Student: How does a binder grip a site where lysines, glutamates and amides surround leucines and a tyrosine? Polar groups that lose their water need new partners. The target is a MarR-family DNA-binding transcriptional regulator from Succinivibrio, and the binder is a nanobody, numbered sequentially.

Target: MKHCIVALSSTLHRFAREFLERQLKENGLKGIVPSHGDILASLYQKQTLTMQELAGRINRTKATTTVLVDKLEKLELVSRVKSEKDSRVYLVSLTEKGKSYEQLFNQIAENMNSRVMNNLTEDEANLLENLLTRAISGFNK

Starting nanobody: QVQLQESGGGLVQAGGSLRLSCAVSGITFSAAVMYWYRQAPGKQRELVAIIIPSGNTNYADSAKGRFTISRDNTKNTVYLQMDNLKPEDTAVYYCNAEVDEDNYWGQGTQVTVSS

Predicted structure:
């Protein structure tokens, strides 16, 4: 096939990941990948989530989500406790350190979006998002 | 030789203000996450404020709206401006620096708020 959508998407994701990692390292955080950022973004929107809710929001298995949360807990960005209502359920919430990074994560996301949008009009970006969504849905069946 | 030196503590009447300083040497200050903690007699040490390298901040509920943490990377110094002080703010205040998961502590400075 002459179409390079999958290869170009992979390249875009790799550059976005490298940008995120560099910005965070300069601000005292090492070893954070985009999936960690997705967990933090979910918690910035809703301060406390179960492990299962997080897994669903980031579209990962519960096992993978646990590994990601372990890293964030080691960095003291989140904490994890058993629910008082159901001891089989873990609740994950931001620490005060984790809350202090919200503005930085939002700024990194805005800067990343600006780099993508630098060579696109608003209409082109909206079309690209719609077309990528349609392409992704082809793997649902 | 990492050194953190707090200053600016003292005795103040309720409703008054104090500005604490913490001069830091022996680490890359611009990459440090800086904290203020406090410990009152017979109580556990508690977090007061955080400032990360980018300058973003967060505060404990007891400090919010009254205390302001700031940093000056050219002077390797972190500050805590404390306004509208209450007797409950009486404690030893500690500066803490985190770099590459290592933590360094100052000796503390006493703040006493009289009624």
């Amino acid at each position: 096939m002459k179409h390079c959508i999958v290869a170009l998407s992979s390249t875009l994701h790799r550059f976005a990941r490298e940008f995120l990692e560099r910005q965070l390292k300069e601000n005292g955080l090492k070893g954070i990948v985009p999936s960690h950022g997705d967990i933090l973004a979910s918690l910035y929107q809703k301060q406390t989530l179960t492990m299962q809710e997080l897994a669903g929001r980031i579209n990962r298995t519960k096992a993978t989500t646990t590994v990601l949360v372990d890293k964030l807990e080691k960095l003291e960005l989140v904490s994890r406790v058993k629910s008082e209502k159901d001891s089989r359920v873990y609740l994950v919430s931001l620490t005060e350190k984790g809350k202090s990074y919200e503005q930085l994560f939002n700024q990194i996301a805005e800067n990343m979006n600006s780099r993508v949008m630098n060579n696109l009009t608003e209409d082109e970006a909206n079309l690209l998002e719609n077309l990528l969504t349609r392409a992704i849905s082809g793997f649902n069946k | 030789q990492v050194q953190l030196q707090e200053s600016g503590g003292g005795l103040v009447q309720a409703g008054g203000s104090l500005r604490l300083s913490c001069a830091v040497s022996g680490i890359t200050f611009s990459a440090a996450v800086m904290y203020w903690y406090r410990q009152a007699p017979g109580k556990q040490r508690e977090l007061v404020a955080i400032i990360i390298p980018s300058g973003n901040t967060n505060y404990a509920d007891s400090a919010k709206g009254r205390f302001t943490i700031s940093r000056d990377n050219t002077k390797n110094t972190v500050y805590l401006q404390m306004d509208n002080l209450k007797p409950e703010d009486t404690a030893v205040y500690y500066c803490n620096a985190e770099v590459d998961e290592d933590n360094y502590w100052g000796q503390g400075t006493q703040v006493t708020v009289s009624s």

Tutor: The structures and outcomes here are all computed from modelled interfaces, not measured. Replacements are always in the nanobody, and the residues they touch are the target's.

Student: In CDR2, P53 rests on N27, N56 hydrogen-bonds to Q103, and N58 to E96. Do P53R, N56S and N58D strengthen binding?

Tutor: No, predicted binding weakens, with no reliable pose. Aspartate may repel the target's E96, but any of the replacements could be responsible.

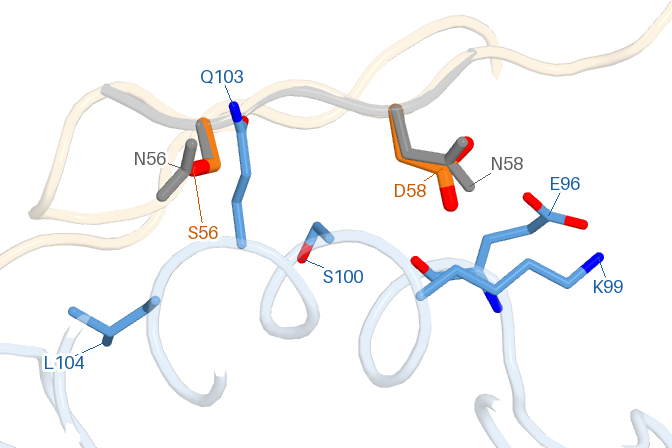
N58D and N56S overlaid on the earlier pose near target E96, S100 and Q103, with old side chains gray, new ones orange and target residues blue. The close-ups each come from a single predicted structure, whose polar contacts are dashed; a bond that most other predictions lack is treated as absent in the text.

Student: I52 touches S100, Y101 and L104, and S54 makes a backbone hydrogen bond with N27. Verdict on I52L and S54G with N58D?

Tutor: Detrimental, as predicted, and the pose is uncertain. Both mutants share N58D, making it a suspect without proving anything.

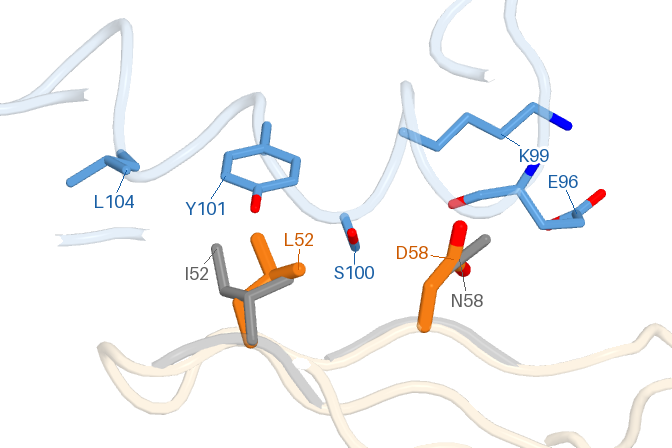
N58D and I52L overlaid on the earlier pose near target E96, Y101 and L104.

Student: E101 in CDR3 grazes L75. Would E101D, with I52F and P53A at the CDR2 contacts just described, bind weaker or stronger than the start?

Tutor: Stronger, the prediction says, so this becomes the best design so far. The pose shifts: F52 lies against N27, L29, Y101 and L104, A53 bonds backbone to backbone with N27, and D101 forms a salt bridge with K71. The binder's Y35 also gains a hydrogen bond to Y101. An aromatic ring plausibly covers this hydrophobic patch better, and alanine has the backbone NH that proline lacks, though the credit is shared.

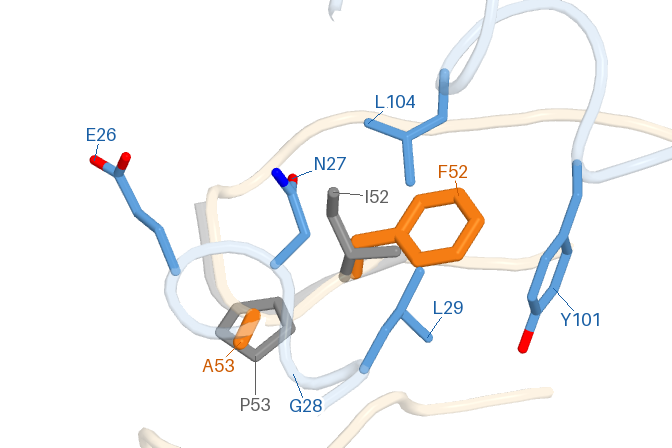
I52F and P53A near target N27, L29, Y101 and L104, with the old binder overlaid on the new pose.

Student: S54 now nestles against N27 and hydrogen-bonds to it. Is S54I worse than the best design so far?

Tutor: Yes, predicted to be far worse, without a credible pose. Isoleucine probably costs a polar contact and crowds the spot.

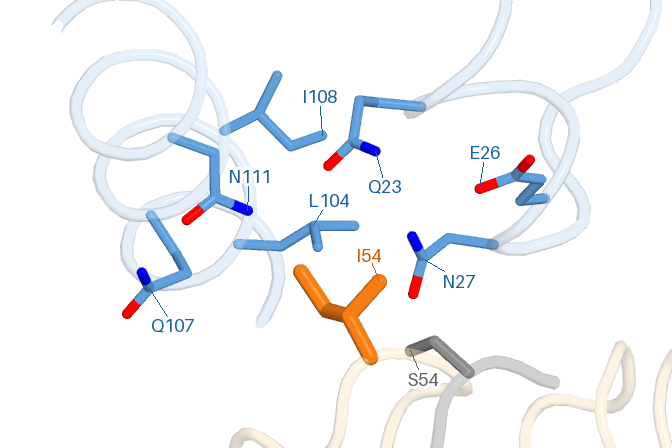
S54I near target E26, N27 and L104.

Student: N58 now hydrogen-bonds to the backbone of S100. Does N58H strengthen binding?

Tutor: No, modelled binding is much weaker, and no dependable pose emerges. The ring may be too bulky here.

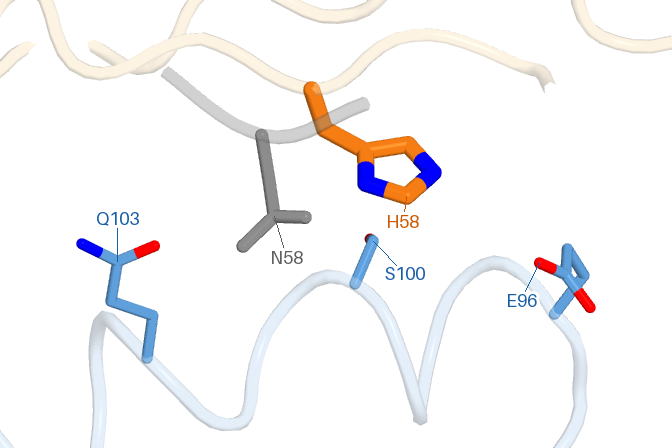
N58H near target E96, S100 and Q103.

Student: S54 bonds to N27, T57 brushes Q103, and D100 pairs with K30. Verdict on S54N, T57I and D100V?

Tutor: Strongly detrimental in the prediction, with the pose unresolved. Valine cannot keep the salt bridge, and asparagine may not fit where serine does.

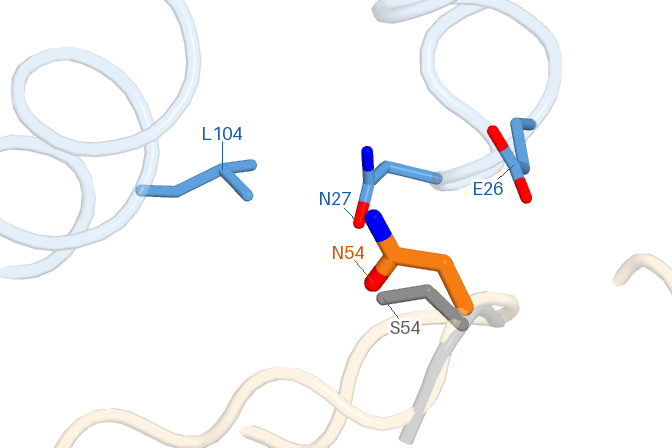
S54N overlaid on the earlier pose near target E26, N27 and L104.

Student: Y35 in CDR1 touches K97 and bonds to Y101, while A53 holds N27. Would Y35K with A53D bind weaker or stronger?

Tutor: Much weaker, most likely, and the model cannot place it securely. Lysine would face the target's K97, and aspartate would sit near its E26, so repulsion is plausible.

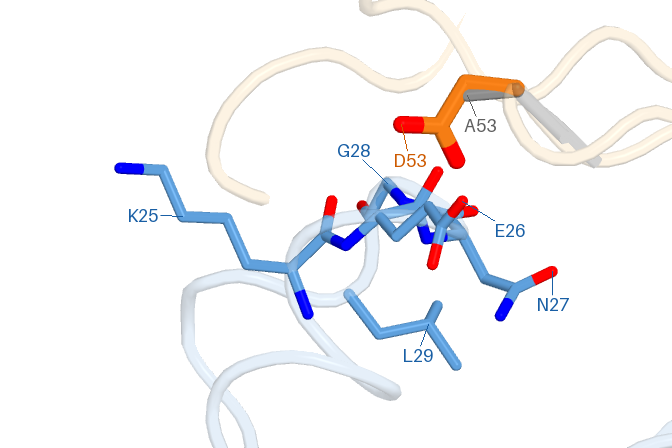
A53D overlaid on the earlier pose near target E26, N27 and G28.

Student: V33 touches G28, A53 touches N27, and D101 pairs with K71. Is the V33I, A53S, D101T mutant worse?

Tutor: Yes, far worse by prediction, with no trustworthy pose. Threonine removes the charge facing K71, though the other replacements may contribute.

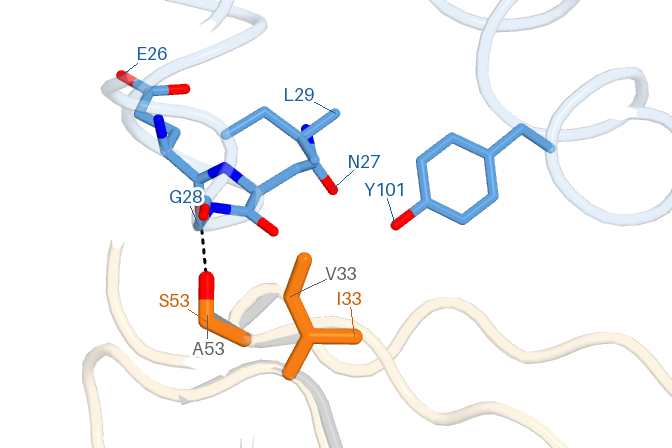
A53S and V33I near target N27, G28 and L29.

Student: V33 is on G28, T57 barely reaches Q103, and N58 bonds to S100. Do V33I, T57H and N58T strengthen binding?

Tutor: Yes, predicted binding strengthens, and all three carry forward. I33 reaches L29 as well as G28, H57 makes a backbone hydrogen bond with Q103, and T58 rests on S100. The binder's Y35 adds a bond to K97. Extra hydrophobic contact may help, and V33I evidently need not be harmful.

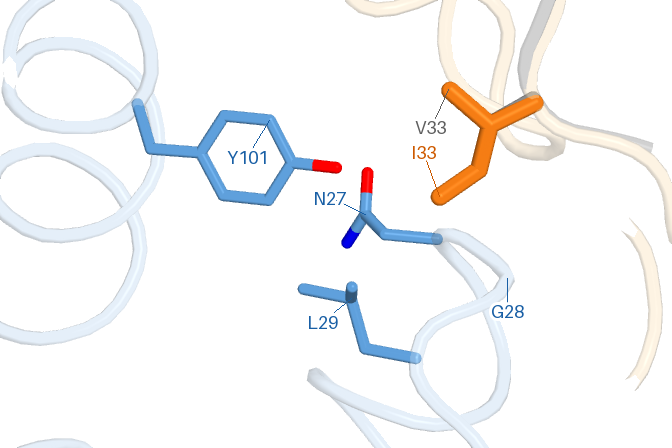
V33I near target G28, L29 and Y101.

Student: Y35 bonds to K97 and Y101, F52 covers N27, Y101 and L104, and E98 pairs with K97. Verdict on Y35D, F52N and E98D?

Tutor: Predicted to be very detrimental, leaving the pose in doubt. Trading both aromatics for short polar groups probably uncovers the hydrophobic patch.

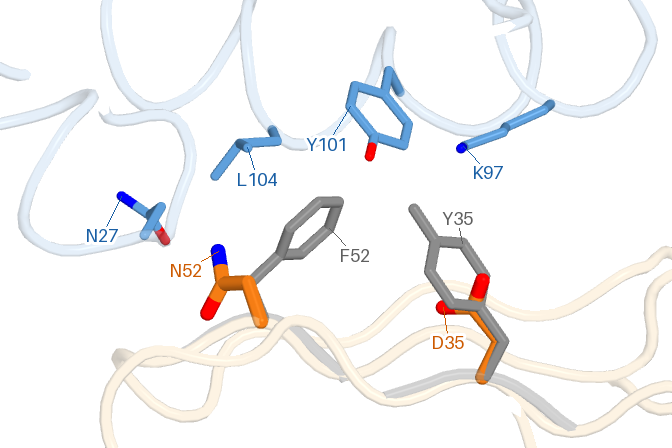
Y35D and F52N overlaid on the earlier pose near target K97, Y101 and L104.

Student: A31 in CDR1 only skims G28. Would A31D bind weaker or stronger than the best design so far?

Tutor: Stronger, by prediction, and it is kept. D31 still only skims G28, while the binder's T58 gains a hydrogen bond to Q103. The local contacts don't explain the gain.

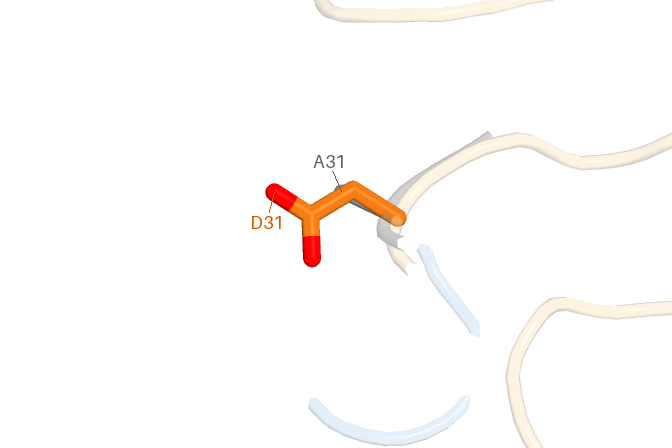
A31D, with no target residue close enough to draw.

Student: H57 bonds to Q103, E98 pairs with K97, and D101 with K71. Is the H57V, E98F, D101E mutant worse?

Tutor: Yes, far worse in the model. F98 touches L75 and E101 pairs with K71 and K74, but the E98 salt bridge disappears, along with hydrogen bonds to the target's K97 and Q103. Those losses apparently outweigh the new contacts.

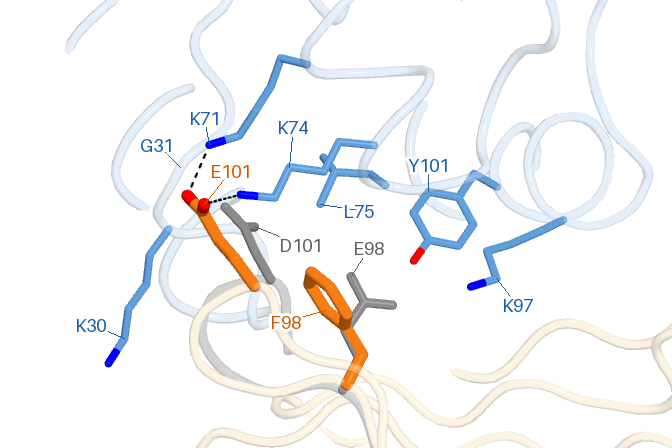
D101E and E98F near target K71, K74, L75 and K97.

Student: Y35 bonds to K97 and Y101, D100 now just grazes K30, and D101 pairs with K71. Do Y35W, D100Q and D101L strengthen binding?

Tutor: No, expected binding drops sharply, with no convincing pose. Tryptophan lacks tyrosine's hydroxyl, and removing acids beside lysines probably hurts too.

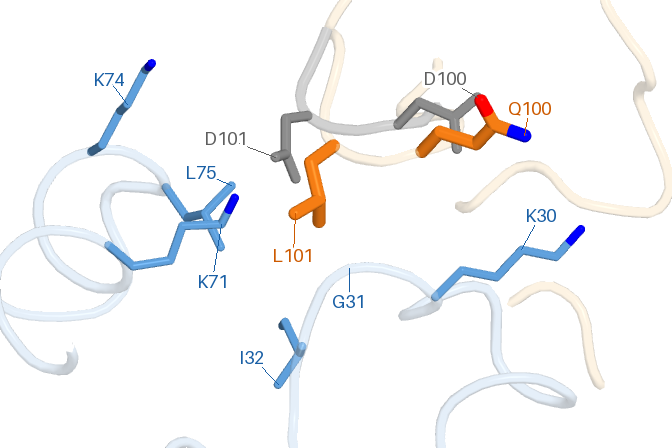
D101L and D100Q near target K30, K71 and K74.

Student: A53 and N56 both bond to N27, N56 also touches L104, and E98 pairs with K97. Verdict on A53G, N56V and E98S?

Tutor: Highly detrimental, as modelled, with no settled pose. Valine cannot replace the amide's hydrogen bond, and serine may fall short of the target's K97.

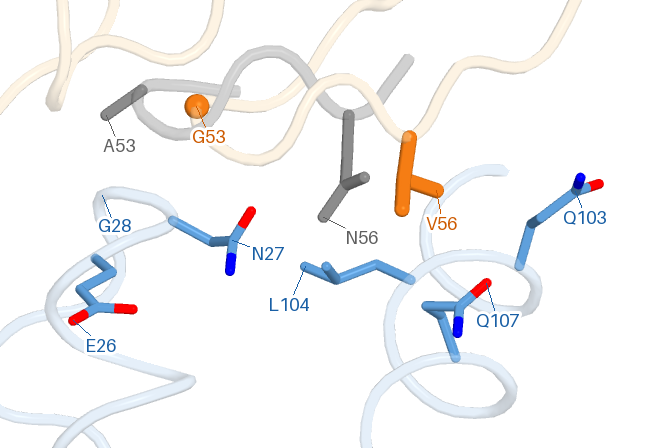
N56V and A53G near target E26, N27 and L104.

Student: S54 bonds to N27 and the backbone of E26, N56 to N27, and D100 grazes K30. Would S54N, N56G and D100Y bind weaker or stronger?

Tutor: Much weaker, most likely, and the modelled placement is unreliable. The hydrogen bonds around the target's N27 are probably disrupted.

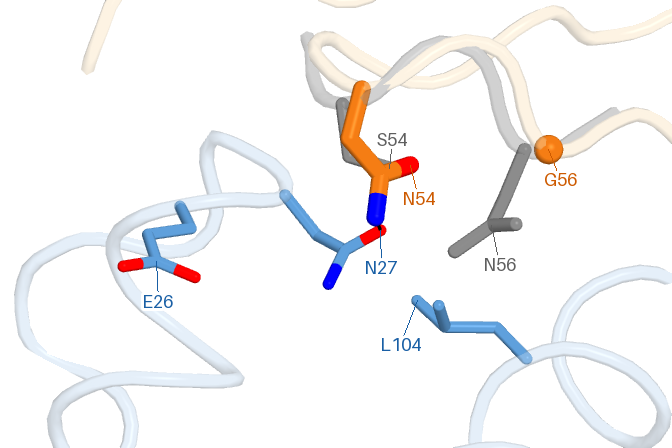
S54N and N56G near target E26, N27 and L104.

Student: Y35 and F52 both contact Y101, with K97 and L104 to either side. Is Y35L with F52L worse?

Tutor: Yes, predicted to be far worse, without a clear pose. Hydrophobicity alone seems insufficient, since leucines supply neither flat rings nor a hydroxyl.

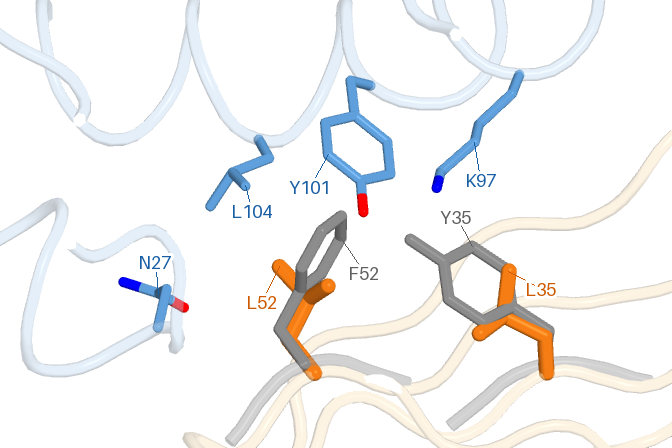
F52L and Y35L near target K97, Y101 and L104.

Student: A53, S54 and N56 all hydrogen-bond with N27. Do A53Y, S54G and N56K strengthen binding?

Tutor: No, computed binding is far weaker, and the pose is doubtful. Large side chains may crowd this turn, while glycine gives up serine's hydroxyl.

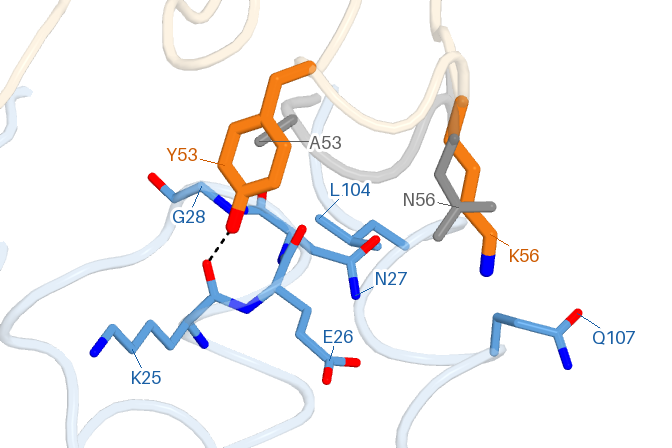
A53Y and N56K near target E26, N27 and L104.

Student: I50 leans on Y101, and E98 pairs with K97. Verdict on I50T with E98Q?

Tutor: Beneficial, by prediction, so both stay. T50 hydrogen-bonds to S100, and Q98 to K97 and the backbone of L75. The binder's N103 gains a bond to K97, while its Y35 loses one and its H57 lets go of Q103. Glutamine keeps glutamate's reach and can also donate hydrogen bonds, which may suit this spot, but neither replacement is tested alone.

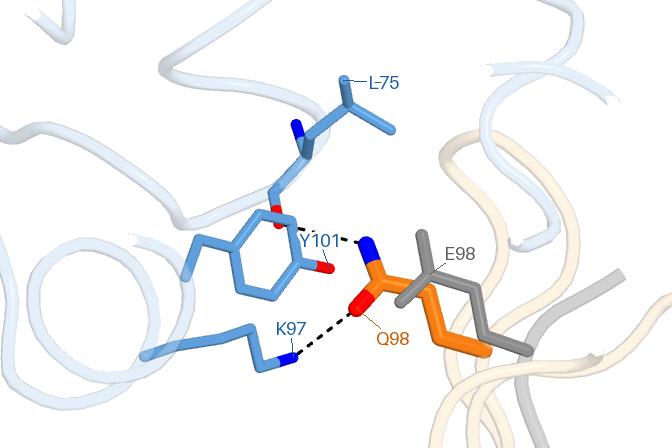
E98Q near target L75, K97 and Y101.

Student: Which design is best overall?

Tutor: That last mutant, with a confidently modelled interface and far better predicted binding than the start. It carries A31D, V33I, I50T, I52F, P53A, T57H, N58T, E98Q and E101D.

Final nanobody: QVQLQESGGGLVQAGGSLRLSCAVSGITFSDAIMYWYRQAPGKQRELVATIFASGNHTYADSAKGRFTISRDNTKNTVYLQMDNLKPEDTAVYYCNAQVDDDNYWGQGTQVTVSS

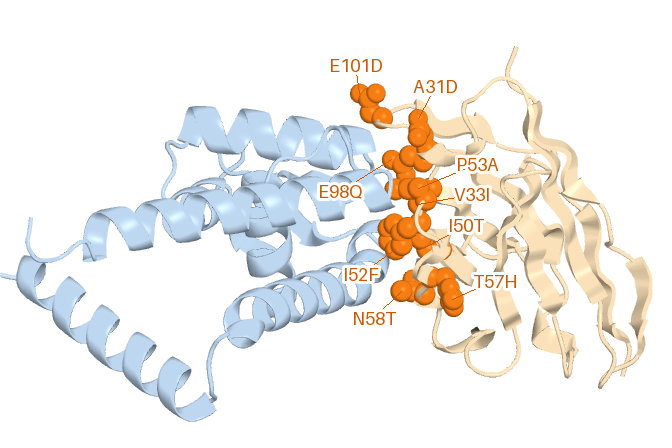
The final complex, target pale blue and binder pale orange, with side chains that differ from the start as orange spheres.

Student: So what does this target want?

Tutor: The predictions favor aromatics at binder positions 35 and 52, covering the target's Y101 and L104, with I33 against its G28 and L29. Around the target's N27, they favor the compact, hydrogen-bonding set of A53, S54 and N56. Small polar side chains at binder positions 50 and 58 suit the target's S100, and glutamine at 98 suits its K97 and L75 backbone.

Acids suit the lysine-rich edge: in the final model, the binder's D31 pairs with K30, its D100 pairs with K71, and its D101 lies against K74.

The predictions argue against bulk at binder positions 53, 54 and 58, against replacing either aromatic, and against stripping the acids at 100 and 101. Among those warnings, only S54I and N58H are tested singly, so the rest are inferences from combined replacements.